# Reshaping a nanobody against a Stentor F5/8 type C protein

The target is an F5/8 type C domain-containing protein from Stentor coeruleus.

Target sequence: MYLPKKCLAIGNTCVNNYYYQVKSFDVKPWPPDRGKNITIDMGGVFHQSVTVADIGIGQSINNQSWKYSTVTVNQAFSNGESHTFSTAIPAGSDPGSYYIQYSLKGLSDIFIACWSFEYQLS

Starting nanobody: QVQLQESGGGLVQPGGSLRLSCAASGTTRHLFAMGWYRQAPGKERELVASIIGDGRTKYAESVEGRFTISRDNVKNTLYLQMNSLKPEDTAMYYCRDLLRESWGQGTQVTVSS

In silico complex, binder last:
């Protein structure tokens, strides 16, 4: 089976489904600045009609326990619809290795999409 | 790819306790969203408990108050503490990575007098 392998600017998928095909994933500023915000823009196309209940933001610092926060969306999307999700979060105030999962969750705790990326803060 | 290995099952009397473990290998970052499922003979596999992020948990109604899901990110291990076991808890128990949709091989729990 051949899968498209076009490399997005940063990160990788963290789900094995295809409900939402990520077409772009941008984090600005890049690299992030300690103590400042970053803006995450994830653009893509839905391949099924679904309702996105929440954006989930998971953060692990130095491969430690997770922090998790959500942004309510509660919006239905149609098969074939394009949409860009945009969220600003703090980059972090402590030095270390940061691993972020940016996800879309459905109404029944189904993960519709997940994109992960990493950065260092010194 | 995440590889999951359950352990800790066995035979126990009603009212007893067991602690199941699920060791994850392949990548340490896959323990973000994890669940325990069970399947009794002739029945569908059902969710028992899930844990997402830093501690958001959910439990099946039939086990709430008796079972506790937890995770040790240093050891890359998911746990299920099962107390006050009943014969209807008899099943094969599986751990699952909810993001990757990966399954372990299962560990048998049998509750009988």
């Amino acid at each position: 089976m051949y899968l498209p392998k076009k490399c997005l600017a940063i990160g990788n998928t963290c789900v094995n489904n295809y409900y939402y095909q990520v077409k772009s994933f941008d984090v600005k500023p890049w690299p992030p600045d300690r103590g400042k915000n970053i803006t995450i823009d994830m653009g893509g196309v839905f391949h099924q009609s679904v309702t996105v209940a929440d954006i989930g933001i998971g953060q692990s610092i130095n491969n430690q326990s997770w922090k998790y926060s959500t942004v309510t969306v509660n919006q239905a999307f149609s098969n074939g619809e394009s949409h860009t999700f945009s969220t600003a979060i703090p980059a972090g105030s402590d030095p270390g290795s940061y691993y972020i999962q940016y996800s879309l969750k459905g109404l029944s705790d189904i993960f519709i999409a997940c994109w992960s990326f990493e950065y260092q803060l010194s | 790819q995440v590889q999951l290995q359950e352990s800790g099952g066995g035979l126990v009397q009603p009212g007893g306790s067991l602690r199941l473990s699920c060791a994850a290998s392949g990548t340490t970052r896959h323990l973000f969203a994890m669940g325990w499922y069970r399947q009794a003979p002739g029945k569908e596999r059902e969710l028992v408990a899930s844990i997402i992020g830093d501690g958001r948990t959910k439990y099946a109604e039939s086990v709430e108050g008796r079972f506790t899901i937890s995770r040790d990110n240093v050891k890359n291990t998911l746990y299920l503490q099962m107390n006050s076991l009943k014969p209807e808890d008899t099943a094969m128990y599986y751990c699952r990575d909810l993001l990757r949709e990966s399954w372990g091989q299962g560990t048998q729990v049998t509750v009988s007098s």

Every structure and change in binding described here is a computed prediction, not a measurement.

## The CDR1 and CDR2 loops

What happens if the binder takes three mutations at once, Arg29 to Lys and Ala33 to Met in CDR1, and Asp54 to Glu in CDR2? Predicted affinity falls steeply. In the starting design, Arg29 lies against target Tyr99 and forms a salt bridge with target Glu118, Ala33 meets target Phe111, and Asp54 rests on target Trp66 and Lys67. The mutant cannot be placed reliably on the target, and no single mutation can be blamed. The starting design remains the parent, the best design so far and the basis of the next mutant.

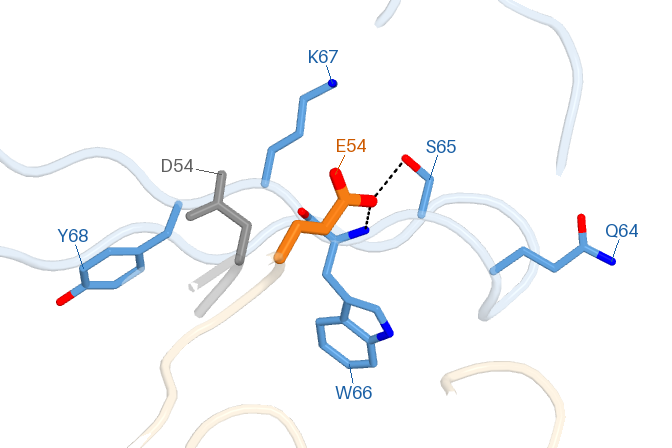
Binder Asp54 to Glu near target Trp66 and Lys67, with the old side chain in gray, the new one in orange and target residues in blue. In every panel, a dashed line is a polar contact in that particular model; the discussion ignores those that don't recur across predictions.

How does CDR2 respond to Ile52 to Phe, Asp54 to Tyr and Thr57 to Pro? The predicted loss is large. The parent's Ile52 touches target Tyr68 and Phe111, while its Thr57 has no lasting contact. The mutant has no dependable binding geometry. The new rings may crowd the interface, or proline may distort the backbone, but these possibilities cannot be separated here.

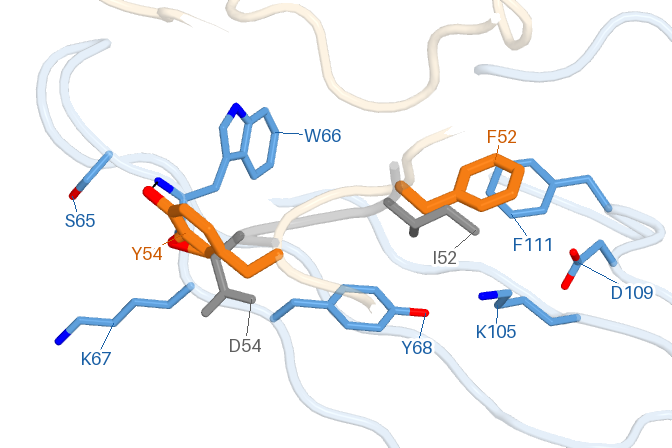
Binder Ile52 to Phe and Asp54 to Tyr, with target Trp66, Lys67, Tyr68 and Phe111.

What about binder Ile52 to Tyr on its own? This mutant is expected to be a weaker binder. Target Tyr68 and Phe111 might seem natural partners for another ring, yet isoleucine's contacts with them give way to an uncertain placement. A compact, branched side chain may fit this space better than a long, flat one.

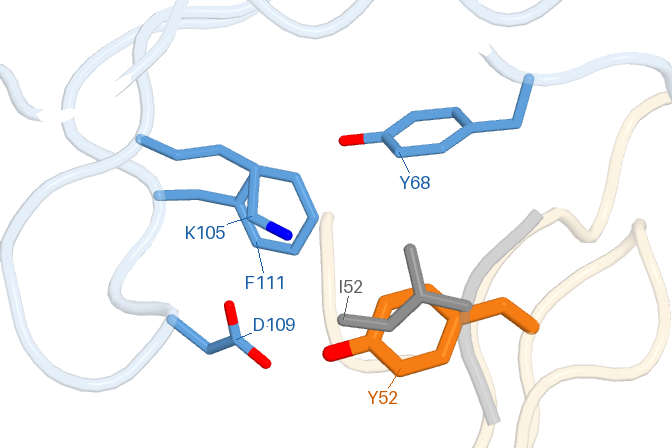
Binder Ile52 to Tyr beside target Tyr68 and Phe111.

And if the only mutation is binder Asp54 to Tyr? Predicted affinity decreases sharply, so this change is damaging even without its earlier companions. Aspartate lies against target Trp66 and Lys67, whereas the tyrosine mutant yields no trustworthy complex. Both the short reach of aspartate and its negative charge near a lysine could matter.

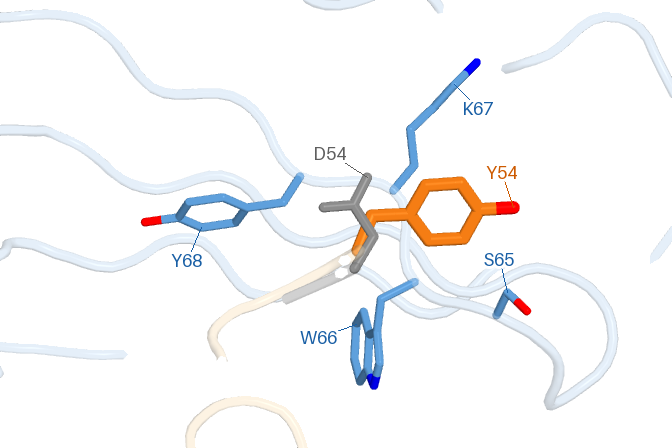
Binder Asp54 to Tyr beside target Trp66 and Lys67.

What does Ala33 to Val do in CDR1? The modelled interface deteriorates. Alanine's methyl group already reaches target Phe111, and valine adds bulk close to the backbone. A shortage of room is plausible, although the mutant's position is too uncertain to show a clash.

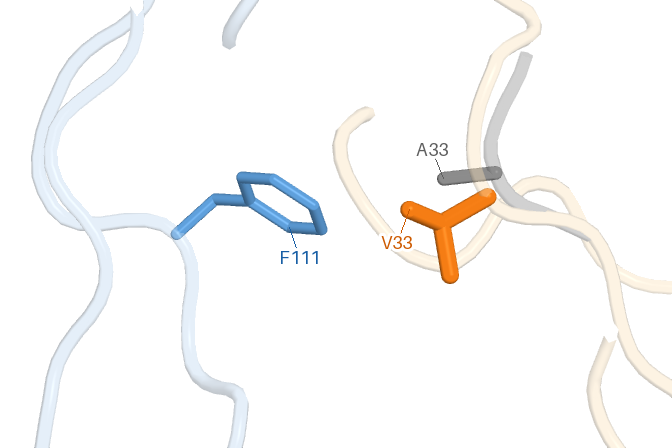
Binder Ala33 to Val near target Phe111, with the mutant laid onto the parent's pose.

Suppose CDR1 receives Thr28 to Asn, Arg29 to Lys and Phe32 to Leu: which way does the prediction move? It shows a large loss. Binder Thr28 only brushes target Asn63, but binder Phe32 nestles among target Gly58, Trp66, Tyr68, Gln101 and Phe111. A glycine in a strand leaves a low spot that a ring can cover, making the loss of phenylalanine a reasonable suspect. With three mutations and no reliable complex, that remains a suspicion.

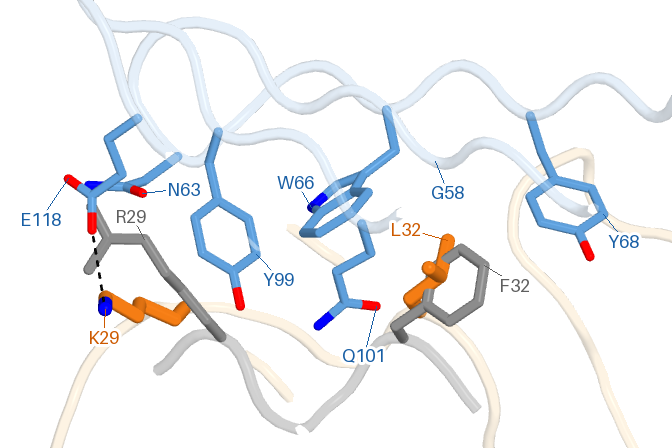
Binder Phe32 to Leu and Arg29 to Lys, with target Gly58, Trp66, Tyr68, Tyr99 and Glu118.

## CDR3 and its neighbouring loops

What follows from Leu99 to Pro in CDR3? Predicted affinity is about unchanged. Leucine contacts target Phe111 and Cys114; proline keeps only Phe111, and binder Ile52 loses its own contact with that ring. These particular contacts seem to contribute little, or proline's rigidity may offset their loss. The mutation is not carried forward.

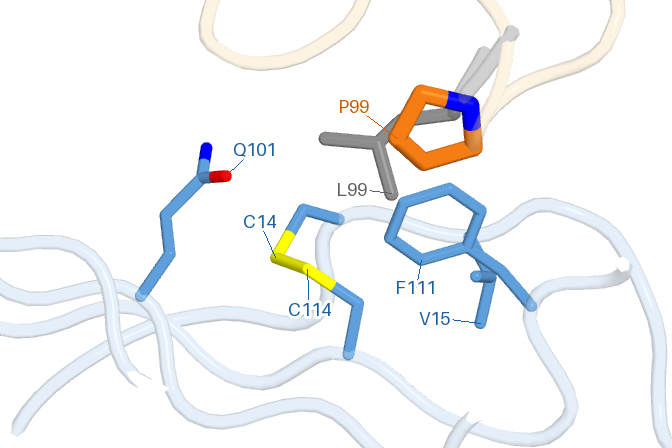
Binder Leu99 to Pro near target Phe111 and Cys114.

What if each binder loop changes, with Leu31 to Met, Asp54 to Leu and Arg100 to Asn? A much weaker binder is expected. In the parent, Leu31 grazes target Trp66, while Arg100 leans on target Cys14 and makes a backbone hydrogen bond to target Asn16. The mutant's contacts cannot be read with confidence. It removes binder Asp54 again, but the other mutations may share the cost.

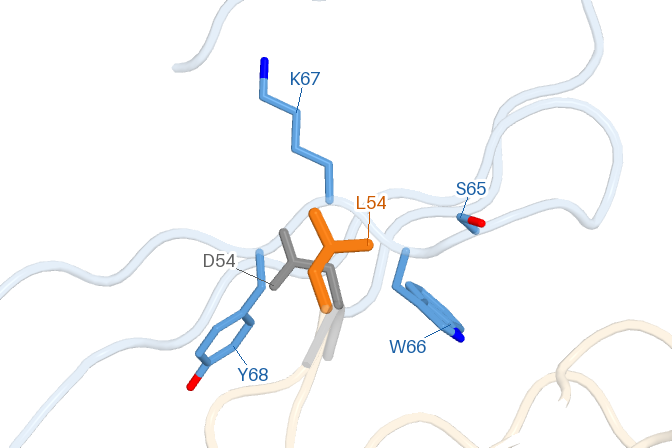
Binder Asp54 to Leu beside target Trp66 and Lys67.

How do binder Arg29 to Val, Asp54 to Trp and Arg100 to Tyr fare together? The modelled interface deteriorates badly. Charged side chains give way to more hydrophobic ones, and valine cannot preserve the salt bridge to target Glu118. No convincing arrangement emerges, so the cause is unresolved, but added hydrophobic surface is evidently not enough by itself.

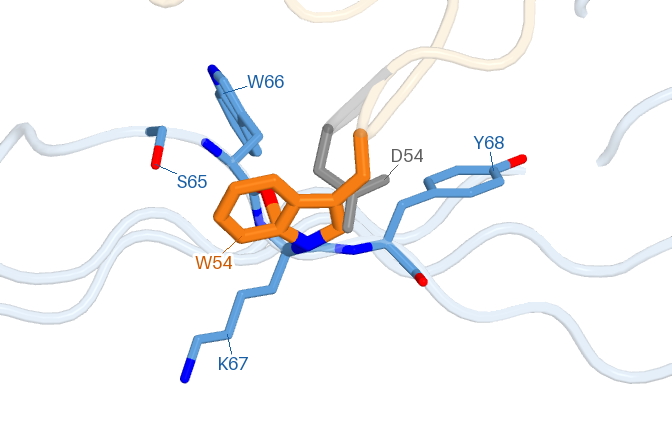
Binder Asp54 to Trp beside target Trp66, Lys67 and Tyr68.

## Around target Tyr68 and Phe111

What happens when CDR2 acquires a side chain through Gly53 to Tyr? Predicted affinity rises greatly, and this mutant becomes the parent. Glycine only skims target Trp66 and Tyr68. Tyrosine lies against target Gly56, Tyr68, Thr70, Lys105 and Phe111 and hydrogen bonds to the target's Asp54. Its chemistry appears well matched, with a ring to cover the space above a strand glycine and a hydroxyl to meet a carboxylate.

The nanobody also shifts. Its His30 gains contact with target Tyr68 and hydrogen bonds to that residue and target Gln101, while its Phe32 leaves target Trp66 and its Ile52 leaves target Tyr68 and Phe111. Some of the gain may come from this rearrangement.

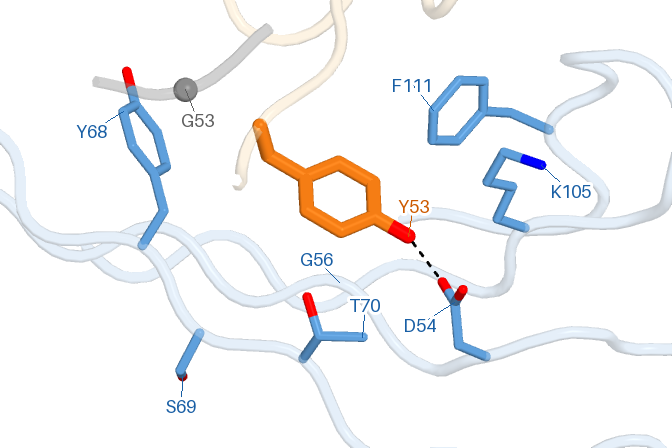
Binder Gly53 to Tyr among target Asp54, Gly56, Tyr68, Thr70, Lys105 and Phe111.

On this new parent, what is the effect of Leu98 to Phe in CDR3? It brings a large predicted loss. Leucine sits against target Asp109 and Phe111, and with phenylalanine the binder has no well-defined placement. The broader, more rigid side chain probably fits that spot poorly.

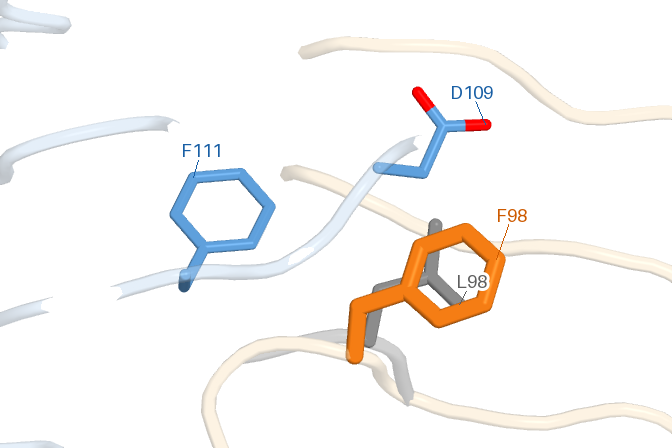
Binder Leu98 to Phe near target Asp109 and Phe111, overlaid on the parent's pose.

Where does binder Tyr53 to Ser lead? Predicted affinity falls a long way, and the complex becomes uncertain. Serine retains a hydroxyl, but it is presumably too short to reach target Asp54, and it has no ring to spread across target Gly56, Tyr68 and Phe111.

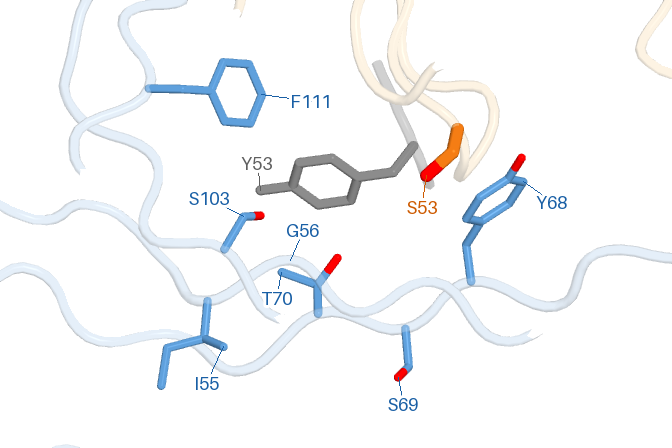
Binder Tyr53 to Ser near target Gly56, Tyr68 and Phe111, overlaid on the parent's pose.

Does Arg29 to Thr in CDR1 change anything? Predicted affinity holds roughly level, and the parent is retained. The salt bridge to target Glu118 and the contact with target Tyr99 disappear, leaving threonine just within reach of target Asn63. Binder Thr28 takes up contact with target Tyr99, which may compensate, while binder Leu98 loses target Phe111. An exposed salt bridge can be worth little because water already solvates both charges well.

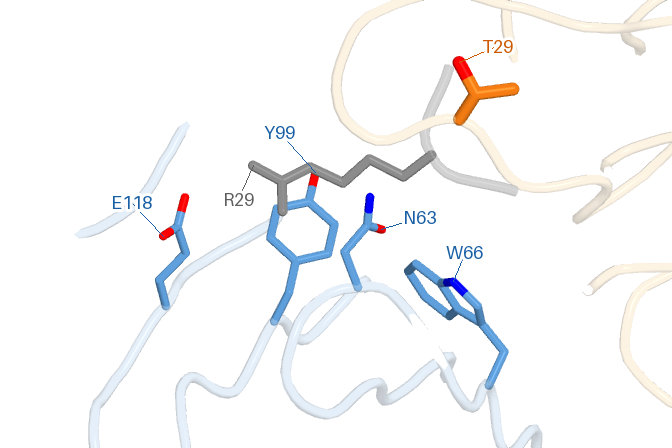
Binder Arg29 to Thr with target Asn63, Tyr99 and Glu118.

What does a single extra methylene do, in binder Asp54 to Glu? The modelled interface deteriorates markedly. In this parent, the aspartate hydrogen bonds to target Thr70. Glutamate loses that bond and makes only glancing contact with target Ser65, Trp66 and Tyr68. Binder Ile52 regains target Phe111, but binder His30 loses its hydrogen bond to target Gln101, binder Phe32 leaves target Ser103, and binder Arg56 loses its salt bridge to target Asp54. Since the charge is conserved, length is the likely problem.

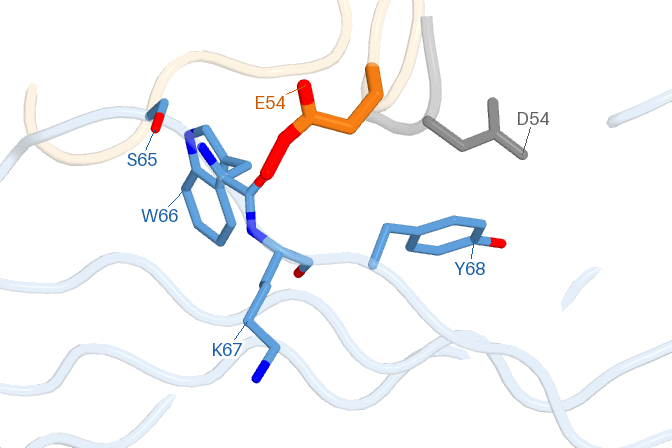
Binder Asp54 to Glu near target Ser65, Trp66 and Tyr68, with the parent laid onto the mutant's pose.

How does binder Tyr53 to Leu compare with the parent? It is expected to be a far weaker binder. Leucine is hydrophobic but cannot hydrogen bond to target Asp54 or offer a flat face, and no reliable complex results. Taken with serine, this suggests that neither a hydroxyl nor hydrophobic bulk alone replaces tyrosine.

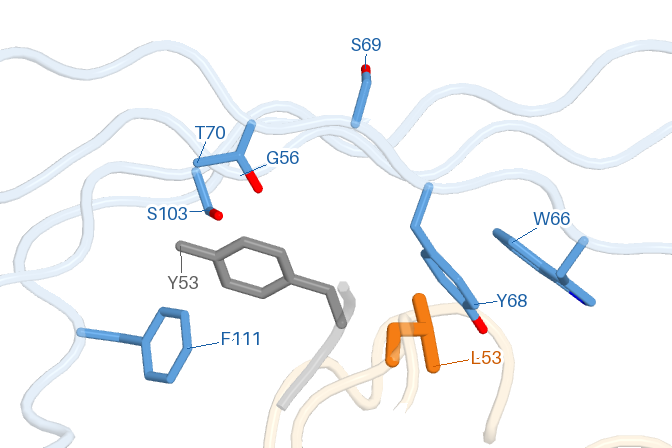
Binder Tyr53 to Leu near target Gly56, Tyr68 and Thr70, overlaid on the parent's pose.

## The target's loops and adjoining strands

What comes of combining Thr28 to Arg in CDR1, Lys58 to Arg in CDR2 and Leu99 to Val in CDR3? Predicted affinity increases, and all three pass into the new parent. Binder position 28 goes from no steady contact to a light touch on target Tyr99. Where binder Lys58 only grazes the target loop at Ser108 and Asp109, arginine rests against the serine and forms a salt bridge with the aspartate. Binder Val99 keeps target Phe111 and Cys114 and exchanges target Val15 for Cys14.

Elsewhere, binder Phe32 gains target Gly58, and binder His30 gives up target Tyr68. Arginine's broad guanidinium group pairs well with a carboxylate, an appealing explanation, but none of these mutations is tested alone.

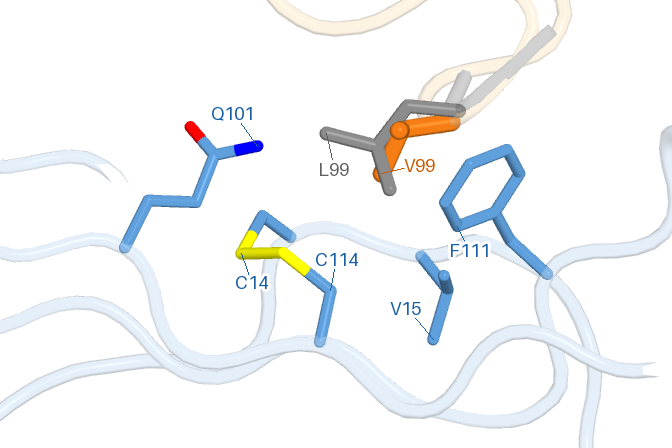
Binder Leu99 to Val among target Cys14, Val15, Phe111 and Cys114.

How does binder Asp54 to Tyr behave in these changed surroundings? Once more the predicted loss is large. The hydrogen bond to target Thr70 is traded for contact with target Tyr68, and the nanobody shifts. Its Phe32, Arg58 and Leu98 lose target Gly56, Ser108 and Asp109, respectively. Accommodating the ring seems to disturb all three binder loops.

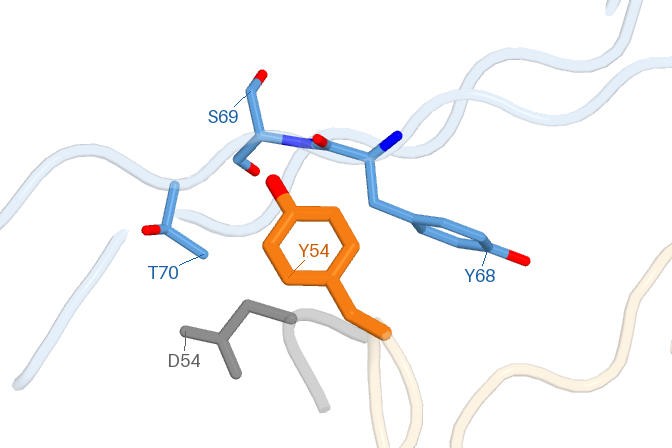
Binder Asp54 to Tyr beside target Tyr68, Ser69 and Thr70.

What if binder Arg28 to Thr and Tyr53 to Gly, both reversions, accompany Val99 to Ile? Predicted affinity decreases steeply, and the binder's placement is lost. Glycine cannot supply tyrosine's ring contacts or its hydrogen bond to target Asp54. The single mutants at position 53 make that the likeliest cause, though the other two changes may contribute.

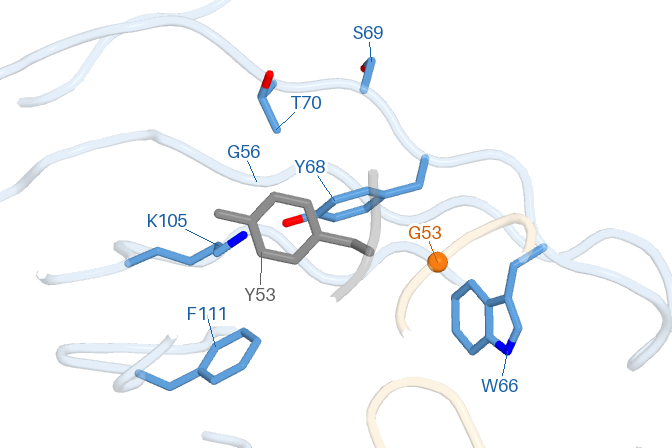
Binder Tyr53 to Gly among target Gly56, Tyr68, Thr70, Lys105 and Phe111.

What does exchanging one aromatic for another do, with Phe32 to Trp in CDR1? A much weaker binder is predicted. Both rings contact target Gly56, Ile57, Gly58, Tyr68, Gln101 and Ser103, so the contacts do not explain the result. Strain from the larger ring, or an unsatisfied indole NH, is possible.

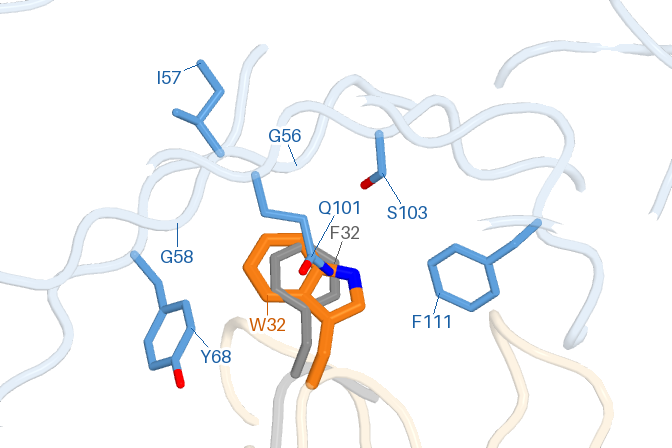
Binder Phe32 to Trp with target Gly56, Ile57, Gly58, Tyr68, Gln101 and Ser103.

## The whole interface

The best design carries Thr28 to Arg, Gly53 to Tyr, Lys58 to Arg and Leu99 to Val. It is expected to bind much more strongly than the starting nanobody, and its interface is modelled with confidence.

Final sequence: QVQLQESGGGLVQPGGSLRLSCAASGTRRHLFAMGWYRQAPGKERELVASIIYDGRTRYAESVEGRFTISRDNVKNTLYLQMNSLKPEDTAMYYCRDLVRESWGQGTQVTVSS

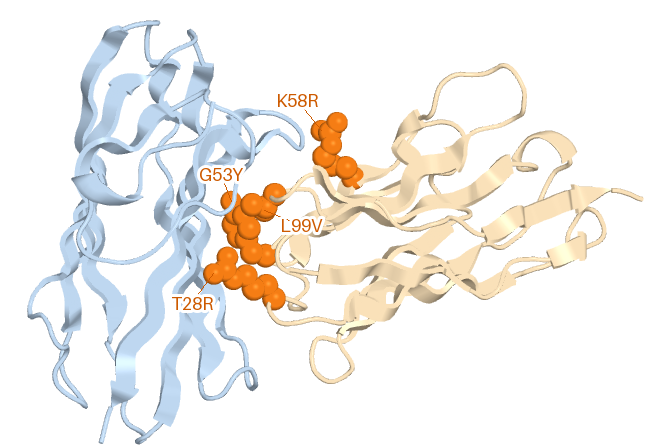
The final complex, with the target in pale blue, the binder in pale orange and side chains that differ from the start as orange spheres.

What, then, does this target want? The predictions favor aromatic rings over its strand glycines: binder Phe32 across target Gly56 and Gly58, and binder Tyr53 over target Gly56 with a hydrogen bond to target Asp54. Beside them, they favor a short aspartate at binder position 54, bonded to target Thr70. Around target Phe111, the preferred side chains are modest and aliphatic, as in binder Ala33, Ile52, Leu98 and Val99. Binder Arg58 pairs with target Asp109, though its benefit is seen only in combination.

The predictions argue against enlarging binder positions 32, 33, 52, 54 and 98, and against giving up Tyr53. Binder positions 29 and 99 appear more forgiving. Extra bulk helps most clearly at position 53, where the starting design has no side chain and the target offers both room and a polar partner.